# Mutations in an antibody Fv directed at an RlmN N-terminal domain

A glycine, the only amino acid without a side chain, sits in a loop just past a helix at the site examined here. The target was the dual-specificity RNA methyltransferase RlmN N-terminal domain-containing protein from a marine sediment metagenome, possibly a single domain of it. All structures and outcomes came from a prediction model, and real binding may differ.

Target sequence: MIIQKEDIKNFTLNELQEEVKNLGVEKYRATQLFDLLYKKGIEDFREMLSLPASFRGLLQENYYINKIELANLSA

Starting Fv: VH: QVQLQQPGAELVMPGASVKLSCKASGYKSTRLIFHWVKQRPGEGLEWIGEIALENGVTNDNQKFKGKATLTVDKSSSTAYMQLSSLTSEDSAVYYCARTYGRSVATYRMDYWGQGTSVTVSS VL: DIQMTQSPSSLSASLGGKVTITCKASQDLGERLAWYQHKPGKGPRLLIHYAEVRHPGIPSRFSGSGSGRDYSFSISNLEPVDIATYYCLQYESPATFGAGTKLELK

Co-folded model of the target and the binder:
């Protein structure tokens, strides 16, 4: 059976804190991830080198990052 | 915090069936996969199978095919396991556990019930 | 089916000491391995997942390591509350527990 990945950008920071807790990872990692997604704009979990490799693996297994096109951002 | 509630004990007759329950509370998402685990007296843990709350899809240990049937009630966040054609070999403690997720691909069982002790009388 | 060989089956150790438990798989697990603590009358407790990731709230004296087919679990600075049976679980395909290791104090 195949896990269905979810768009990581569907979550607010508070919701993301619950997501990482449910992944079996400490809650403070959600803030680090949020900053990488929105302040640094990183679009590939494998490039989030400030996060532990095991956490990047957990993210890759459960989520994908929706890439925002310029047209979508302007709308 | 997530809690899994199981009845403490069941006494059943050989050849009968029993339906064990596991109710999840403190958690309102359908992102639950329930697992069932057997432990006979003095023995180790044995995985029976899993079922996703969201869609009822199962993944079972072939050893328990025909013995254990897994179902869920999504509205009450409750999983059930029916054990059929009971023998003394089925006397054990049966635990339920959960994995966070929508499908049966991750087996990080992070919350566990206290177990139901099933005794098959002779 | 993936066979799991957990060693040793039992262990005696002193308070404040360190113990190591191993699990060997019949095939590569890709780090899809967890460690559980089980005390009589309670449900099992998740300690380590993904071979090395401590579950939130688990003290740092519990650790896991390994890759491929070979995995280790250690407890340092042993405390009386660590008396339990410990199990590995592979979850690469489908799920299989090791036979368990009973930890006793000297």
């Amino acid at each position: 059976m195949i896990i269905q990945k979810e768009d990581i950008k569907n979550f607010t920071l508070n919701e993301l804190q619950e997501e990482v807790k449910n992944l079996g990872v400490e809650k403070y990692r959600a803030t680090q991830l949020f900053d990488l997604l929105y302040k640094k704009g990183i679009e590939d979990f494998r490039e989030m080198l400030s996060l532990p490799a095991s956490f990047r693996g957990l993210l890759q297994e459960n989520y994908y990052i929706n890439k925002i096109e310029l047209a979508n951002l302007s709308a | 915090q997530v809690q899994l509630q199981q009845p403490g004990a069941e006494l059943v007759m050989p050849g009968a069936s029993v339906k064990l329950s596991c109710k999840a509370s403190g958690y309102k998402s359908t992102r639950l996969i329930f697992h069932w685990v057997k432990q006979r007296p003095g023995e180790g843990l044995e995985w029976i199978g899993e079922i996703a709350l969201e869609n009822g899809v199962t993944n079972d240990n072939q050893k328990f095919k025909g013995k254990a049937t897994l179902t869920v009630d999504k509205s009450s966040s409750t999983a059930y396991m029916q054990l059929s054609s009971l023998t003394s070999e089925d006397s054990a403690v049966y635990y339920c556990a959960r994995t966070y997720g929508r499908s049966v691909a991750t087996y990080r069982m992070d919350y566990w019930g206290q177990g139901t002790s099933v005794t098959v009388s002779s | 089916d993936i066979q799991m060989t957990q060693s040793p089956s039992s262990l005696s150790a002193s308070l404040g000491g360190k113990v190591t438990i191993t699990c060997k798989a019949s095939q590569d697990l890709g780090e899809r391995l967890a460690w559980y603590q089980h005390k009589p009358g309670k449900g099992p407790r998740l300690l380590i997942h993904y071979a090395e990731v401590r579950h939130p709230g688990i003290p740092s004296r519990f650790s896991g390591s390994g890759s491929g087919r070979d995995y280790s679990f250690s407890i340092s600075n042993l405390e009386p509350v660590d008396i339990a049976t410990y199990y590995c679980l592979q979850y690469e395909s489908p799920a299989t527990f090791g036979a368990g290791t009973k930890l006793e104090l000297k």

Heavy- and light-chain residues are prefixed H: and L: and numbered sequentially along each chain; target residues have no prefix. Each round mutated the template, the best design up to that point. The starting Fv could not be reliably placed on the target.

## Round 1: H:Ala105Lys/H:Arg108Tyr

Our calculations indicated that H:Ala105Lys/H:Arg108Tyr was roughly neutral toward complex formation. The pair moved a positive charge within CDR-H3 and added an aromatic ring, but placement stayed uncertain. The template was kept.

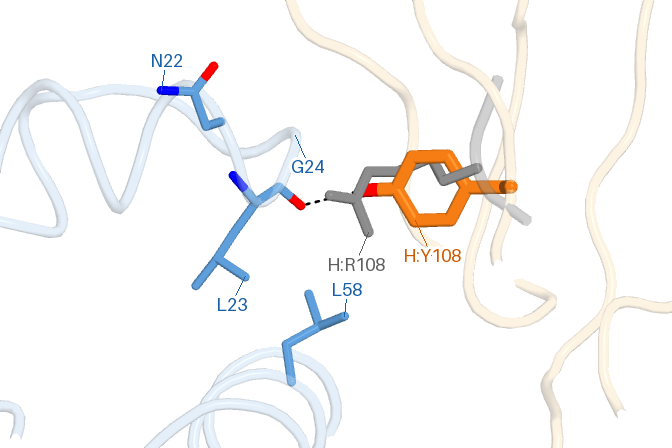
H:Arg108Tyr near target Asn22, Leu23, Gly24 and Leu58, with the old side chain gray, the new one orange and target residues blue. Throughout, dashed lines are the polar contacts of just the one model drawn; the text follows the consensus of the predictions, so the two can differ.

## Round 2: H:Ser103Thr

H:Ser103Thr left the predicted hold on the target about as it was. The CDR-H3 threonine hydrogen-bonded to the Gln4 backbone, whereas the serine had no assignable contacts. The bond brought no evident advantage, and the mutation was not retained.

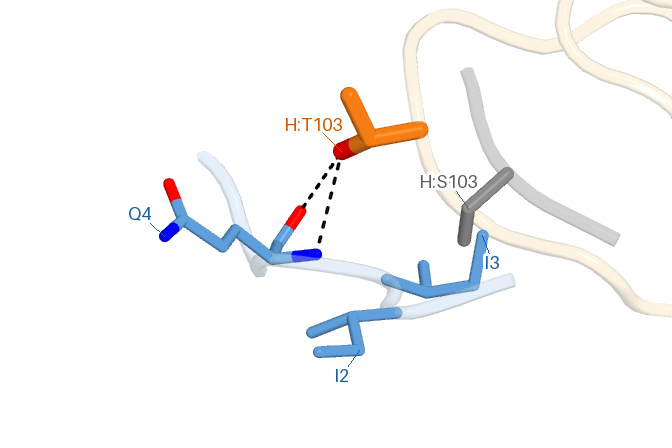
H:Ser103Thr with target Ile2, Ile3 and Gln4.

## Round 3: L:Val53Leu

Predicted binding after L:Val53Leu was tentatively improved. The Fv now adopted a defined pose, with this CDR-L2 leucine resting against Ser54 in a target helix. Its longer side chain may have reached a surface that valine could not. This variant became the template.

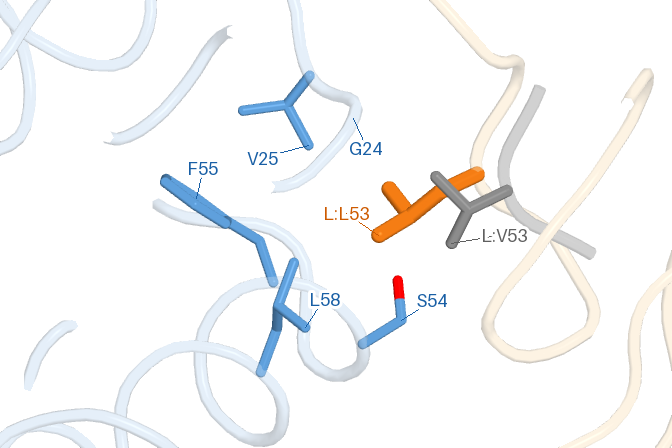
L:Val53Leu with target Gly24, Val25, Ser54, Phe55 and Leu58.

## Round 4: H:Arg98Lys/L:His49Phe

The H:Arg98Lys/L:His49Phe variant's modelled engagement with the target faded, and its pose became unreliable. H:Arg98 in CDR-H3 had hydrogen-bonded to Asn22, while framework L:His49 lay against Gly24 and bonded to its backbone. Lysine is shorter than arginine, and the phenylalanine ring lacks polar atoms, so either change could have been responsible. Both were discarded.

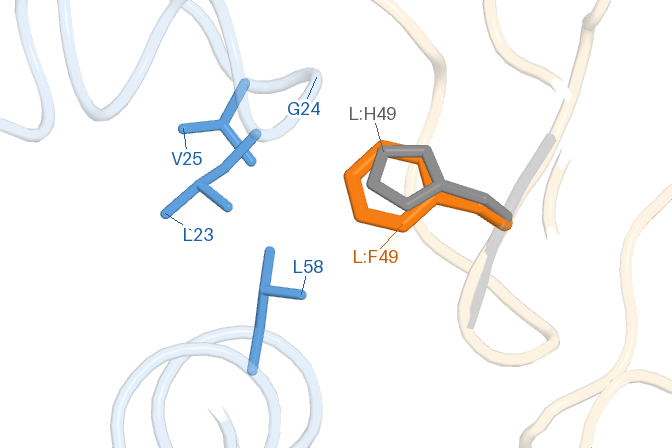
L:His49Phe, superposed on the earlier pose, with target Leu23, Gly24, Val25 and Leu58.

## Round 5: H:Arg108Ser/L:Glu52Ile

The H:Arg108Ser/L:Glu52Ile form was predicted to grip the target less tightly and was rejected. H:Arg108 had packed against Leu23, and L:Glu52 in CDR-L2 had contacted and hydrogen-bonded to Ser54. The variant lacked a dependable pose, perhaps because serine offers little reach or because isoleucine cannot accept that bond.

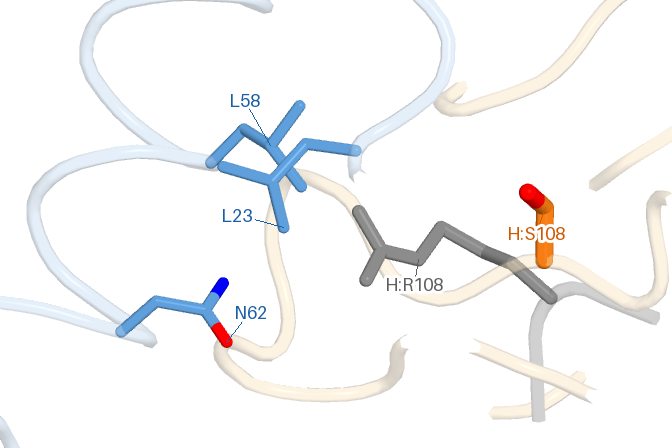
H:Arg108Ser, superposed on the earlier pose, with target Leu23, Leu58 and Asn62.

## Round 6: L:Pro56Arg

Our calculations indicated that L:Pro56Arg disfavored complex formation. The CDR-L2 proline had nestled against Gly24, Val25 and Glu26; with arginine, no clear pose emerged. A compact, rigid ring apparently suited this loop better than a flexible cation, despite the nearby glutamate. Proline was kept.

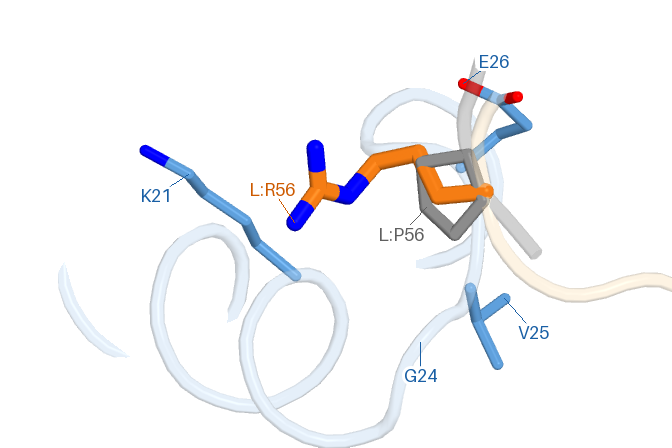
L:Pro56Arg with target Lys21, Gly24, Val25 and Glu26.

## Round 7: H:Thr106Ser

H:Thr106Ser left the computed hold essentially unchanged. The CDR-H3 threonine had grazed Glu61, and serine grazed Ile3 instead, suggesting a peripheral position where the methyl group mattered little. The template stood.

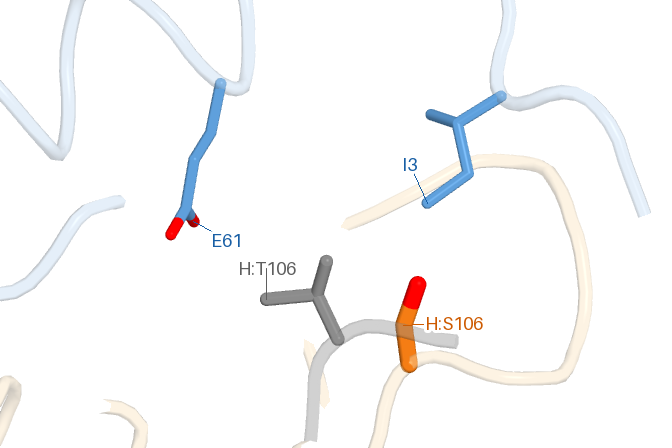
H:Thr106Ser with target Ile3 and Glu61.

## Round 8: H:Tyr100Trp/H:Arg108Gln/L:Leu53Pro

Predicted binding after H:Tyr100Trp/H:Arg108Gln/L:Leu53Pro was sharply reduced, and the pose was lost. H:Tyr100 in CDR-H3 had hydrogen-bonded to Glu19 and lain against Glu19 and Asn22; tryptophan is bulkier and has no hydroxyl. The residues contacting Leu23 and Ser54 were replaced simultaneously, so the cost could not be apportioned. None was retained.

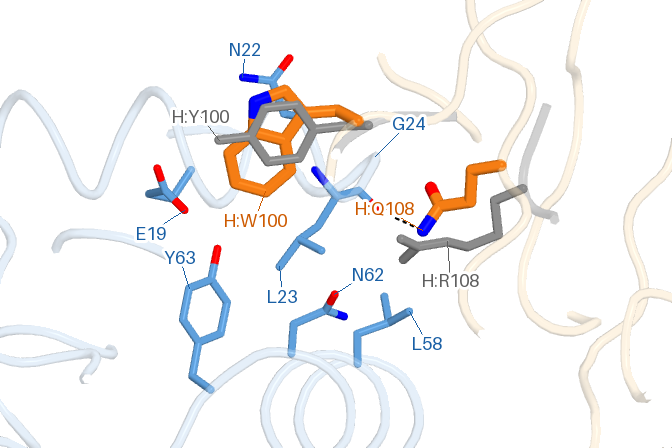
H:Tyr100Trp/H:Arg108Gln with target Glu19, Asn22, Leu23, Gly24, Leu58, Asn62 and Tyr63.

## Round 9: H:Arg108Tyr/L:Arg32Leu/L:Pro56Ala

The H:Arg108Tyr/L:Arg32Leu/L:Pro56Ala variant's expected engagement faded markedly, leaving no credible pose. L:Arg32 in CDR-L1 had formed a salt bridge with Glu61, which leucine cannot do. The arginine against Leu23 and the proline against the Gly24 loop were also removed, and any of these losses may have contributed. The variant was dropped.

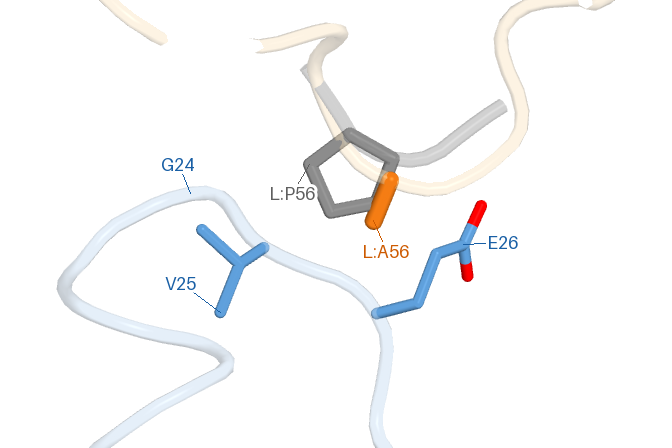
L:Pro56Ala with target Gly24, Val25 and Glu26.

## Round 10: L:Glu52Asp/L:His55Phe

The L:Glu52Asp/L:His55Phe form was predicted to grip more tightly and became the template. In CDR-L2, aspartate preserved the Ser54 hydrogen bond without glutamate's packing, and phenylalanine settled against Gly24, which histidine had only brushed. Glycine leaves backbone exposed for a flat ring, a plausible benefit, although neither mutation was tested alone. Elsewhere, H:Val57 lost contact with Met1.

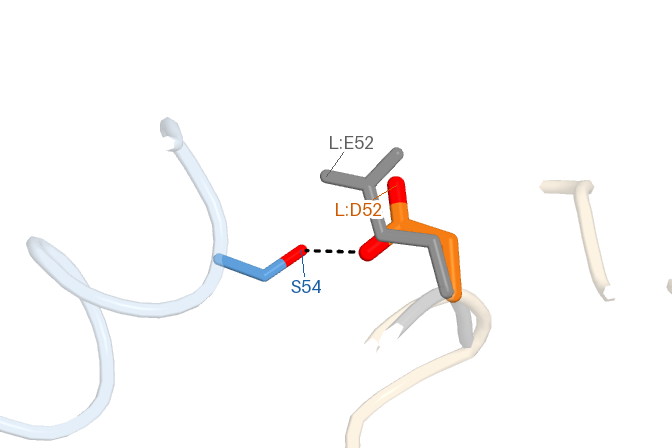
L:Glu52Asp with target Ser54.

## Round 11: H:Asp110Ser

Our calculations indicated that H:Asp110Ser disfavored complex formation. The CDR-H3 aspartate had only skimmed Asn22, and serine made no stable contact, yet the pose shifted. H:Arg102 gained a salt bridge with Glu19, but H:Tyr100 lost its bond and packing there, and H:Arg98 its bond to Asn22. Aspartate, which was kept, may have helped organize the loop.

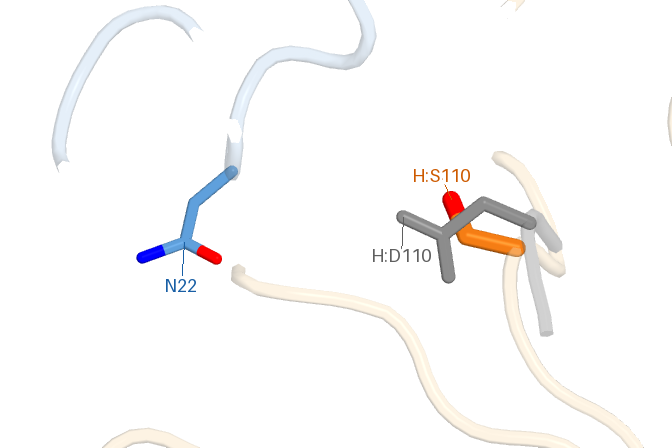
H:Asp110Ser with target Asn22.

## Round 12: H:Asp110Glu/L:Asp52Asn/L:Arg54Thr

H:Asp110Glu/L:Asp52Asn/L:Arg54Thr loosened the predicted hold and was not adopted. Direct contacts explained little: L:Asn52 still bonded to Ser54, while H:Glu110 and L:Thr54 (CDR-L2) glanced off Asn22 and Gly24, respectively, as their predecessors had. L:Leu53 gained contact with Phe55, but H:Arg98 again lost Asn22. If H:Asp110 supported the loop, its length may have mattered as well as its charge.

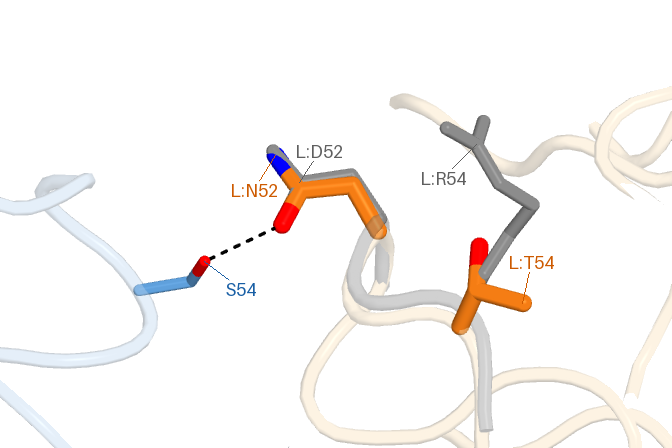
L:Asp52Asn/L:Arg54Thr with target Ser54.

## Round 13: H:Arg31Asn/H:Leu32Tyr/H:Thr99Ser

Predicted binding after H:Arg31Asn/H:Leu32Tyr/H:Thr99Ser was greatly improved, and all three were carried forward. In CDR-H1, H:Tyr32 hydrogen-bonded to Asn22, where leucine had made no lasting contact, while H:Asn31 gave up the arginine's salt bridges with Glu6 and Glu19. In CDR-H3, neither H:Thr99 nor H:Ser99 engaged the target steadily; H:Val104 gained a backbone hydrogen bond to Asn62, and H:Arg98 released Asn22. Tyrosine may have been a better partner for that amide, but its contribution was not isolated.

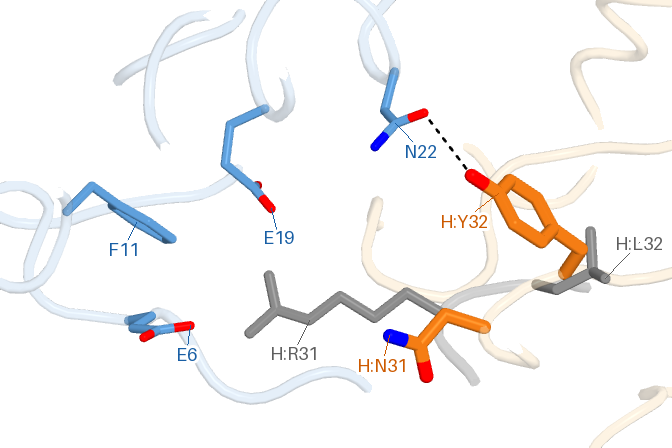
H:Arg31Asn/H:Leu32Tyr with target Glu6, Phe11, Glu19 and Asn22.

## Round 14: H:Lys28Asn/H:Ile33Leu/H:Tyr107Gly

The H:Lys28Asn/H:Ile33Leu/H:Tyr107Gly variant's modelled engagement remained about steady. H:Leu33 in CDR-H1 lost the isoleucine's contact with Met1, and the other two positions had no persistent contacts before or after. New packing of H:Arg108 on Leu23 and L:Tyr50 on Leu58 may have compensated. The template was kept.

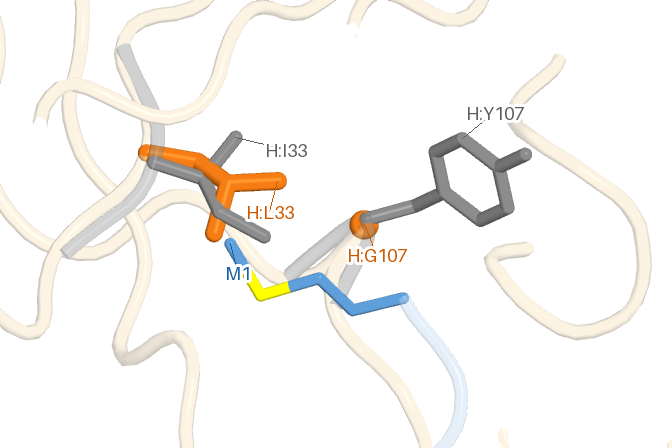
H:Ile33Leu/H:Tyr107Gly with target Met1.

## Round 15: H:Val104Tyr

The H:Val104Tyr form was expected to grip less tightly and was rejected. Valine's backbone had hydrogen-bonded to Asn62, whereas tyrosine made only marginal contact with Glu61 and Asn62. The larger ring may have held the CDR-H3 backbone away from this helix.

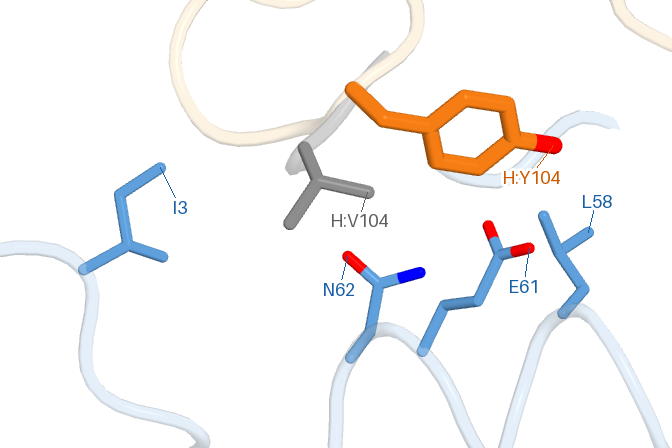
H:Val104Tyr with target Ile3, Leu58, Glu61 and Asn62.

## Final design and preferences of the target

The best design arose in round 13 and carried H:Arg31Asn/H:Leu32Tyr/H:Thr99Ser and L:Glu52Asp/L:Val53Leu/L:His55Phe. It was predicted to bind far better than the starting Fv, with moderate confidence in the interface.

Final Fv: VH: QVQLQQPGAELVMPGASVKLSCKASGYKSTNYIFHWVKQRPGEGLEWIGEIALENGVTNDNQKFKGKATLTVDKSSSTAYMQLSSLTSEDSAVYYCARSYGRSVATYRMDYWGQGTSVTVSS VL: DIQMTQSPSSLSASLGGKVTITCKASQDLGERLAWYQHKPGKGPRLLIHYADLRFPGIPSRFSGSGSGRDYSFSISNLEPVDIATYYCLQYESPATFGAGTKLELK

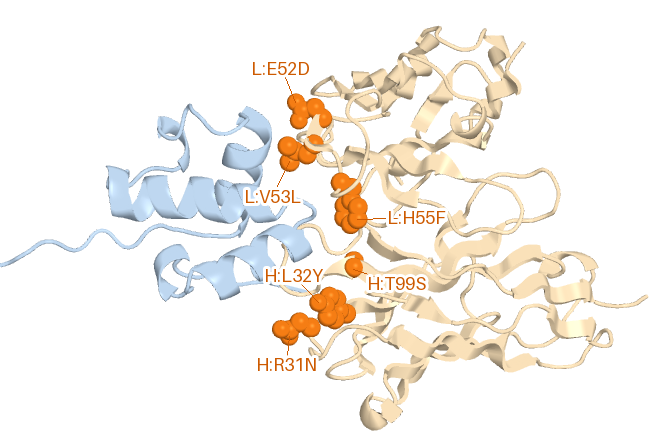
The final complex, with the target pale blue, the Fv pale orange and side chains differing from the start as orange spheres.

The predictions favored a light chain that covered the Gly24–Glu26 loop with rings: L:Phe55, L:Pro56 and L:His49. The histidine also bonded to the Gly24 backbone, and the L:Gly57 backbone to Glu26. On the helix bearing Ser54, the preferred arrangement combined a short hydrogen-bond acceptor (L:Asp52), an aliphatic side chain (L:Leu53), a tyrosine lying along Ser54, Gly57 and Glu61 (L:Tyr50), and a cation paired with Glu61 (L:Arg32).

In the heavy chain, the favored design directed tyrosines at Asn22 (H:Tyr32) and Glu19 (H:Tyr100). H:Arg102 paired with Glu6, H:Arg108 bonded to the backbone of Asn22 and Leu23, H:Ile33 rested on Met1, and the backbone of compact H:Val104 met Asn62.

Single mutations argued against arginine at L:56, tyrosine at H:104 and serine at H:110. Replacing L:Arg32, L:His49, H:Tyr100 or H:Arg108 in a well-placed Fv was also disfavored, though tested only alongside other mutations. Salt bridges alone were a poor guide: one appeared in a variant predicted to bind less well, and others disappeared in the round with the largest computed gain.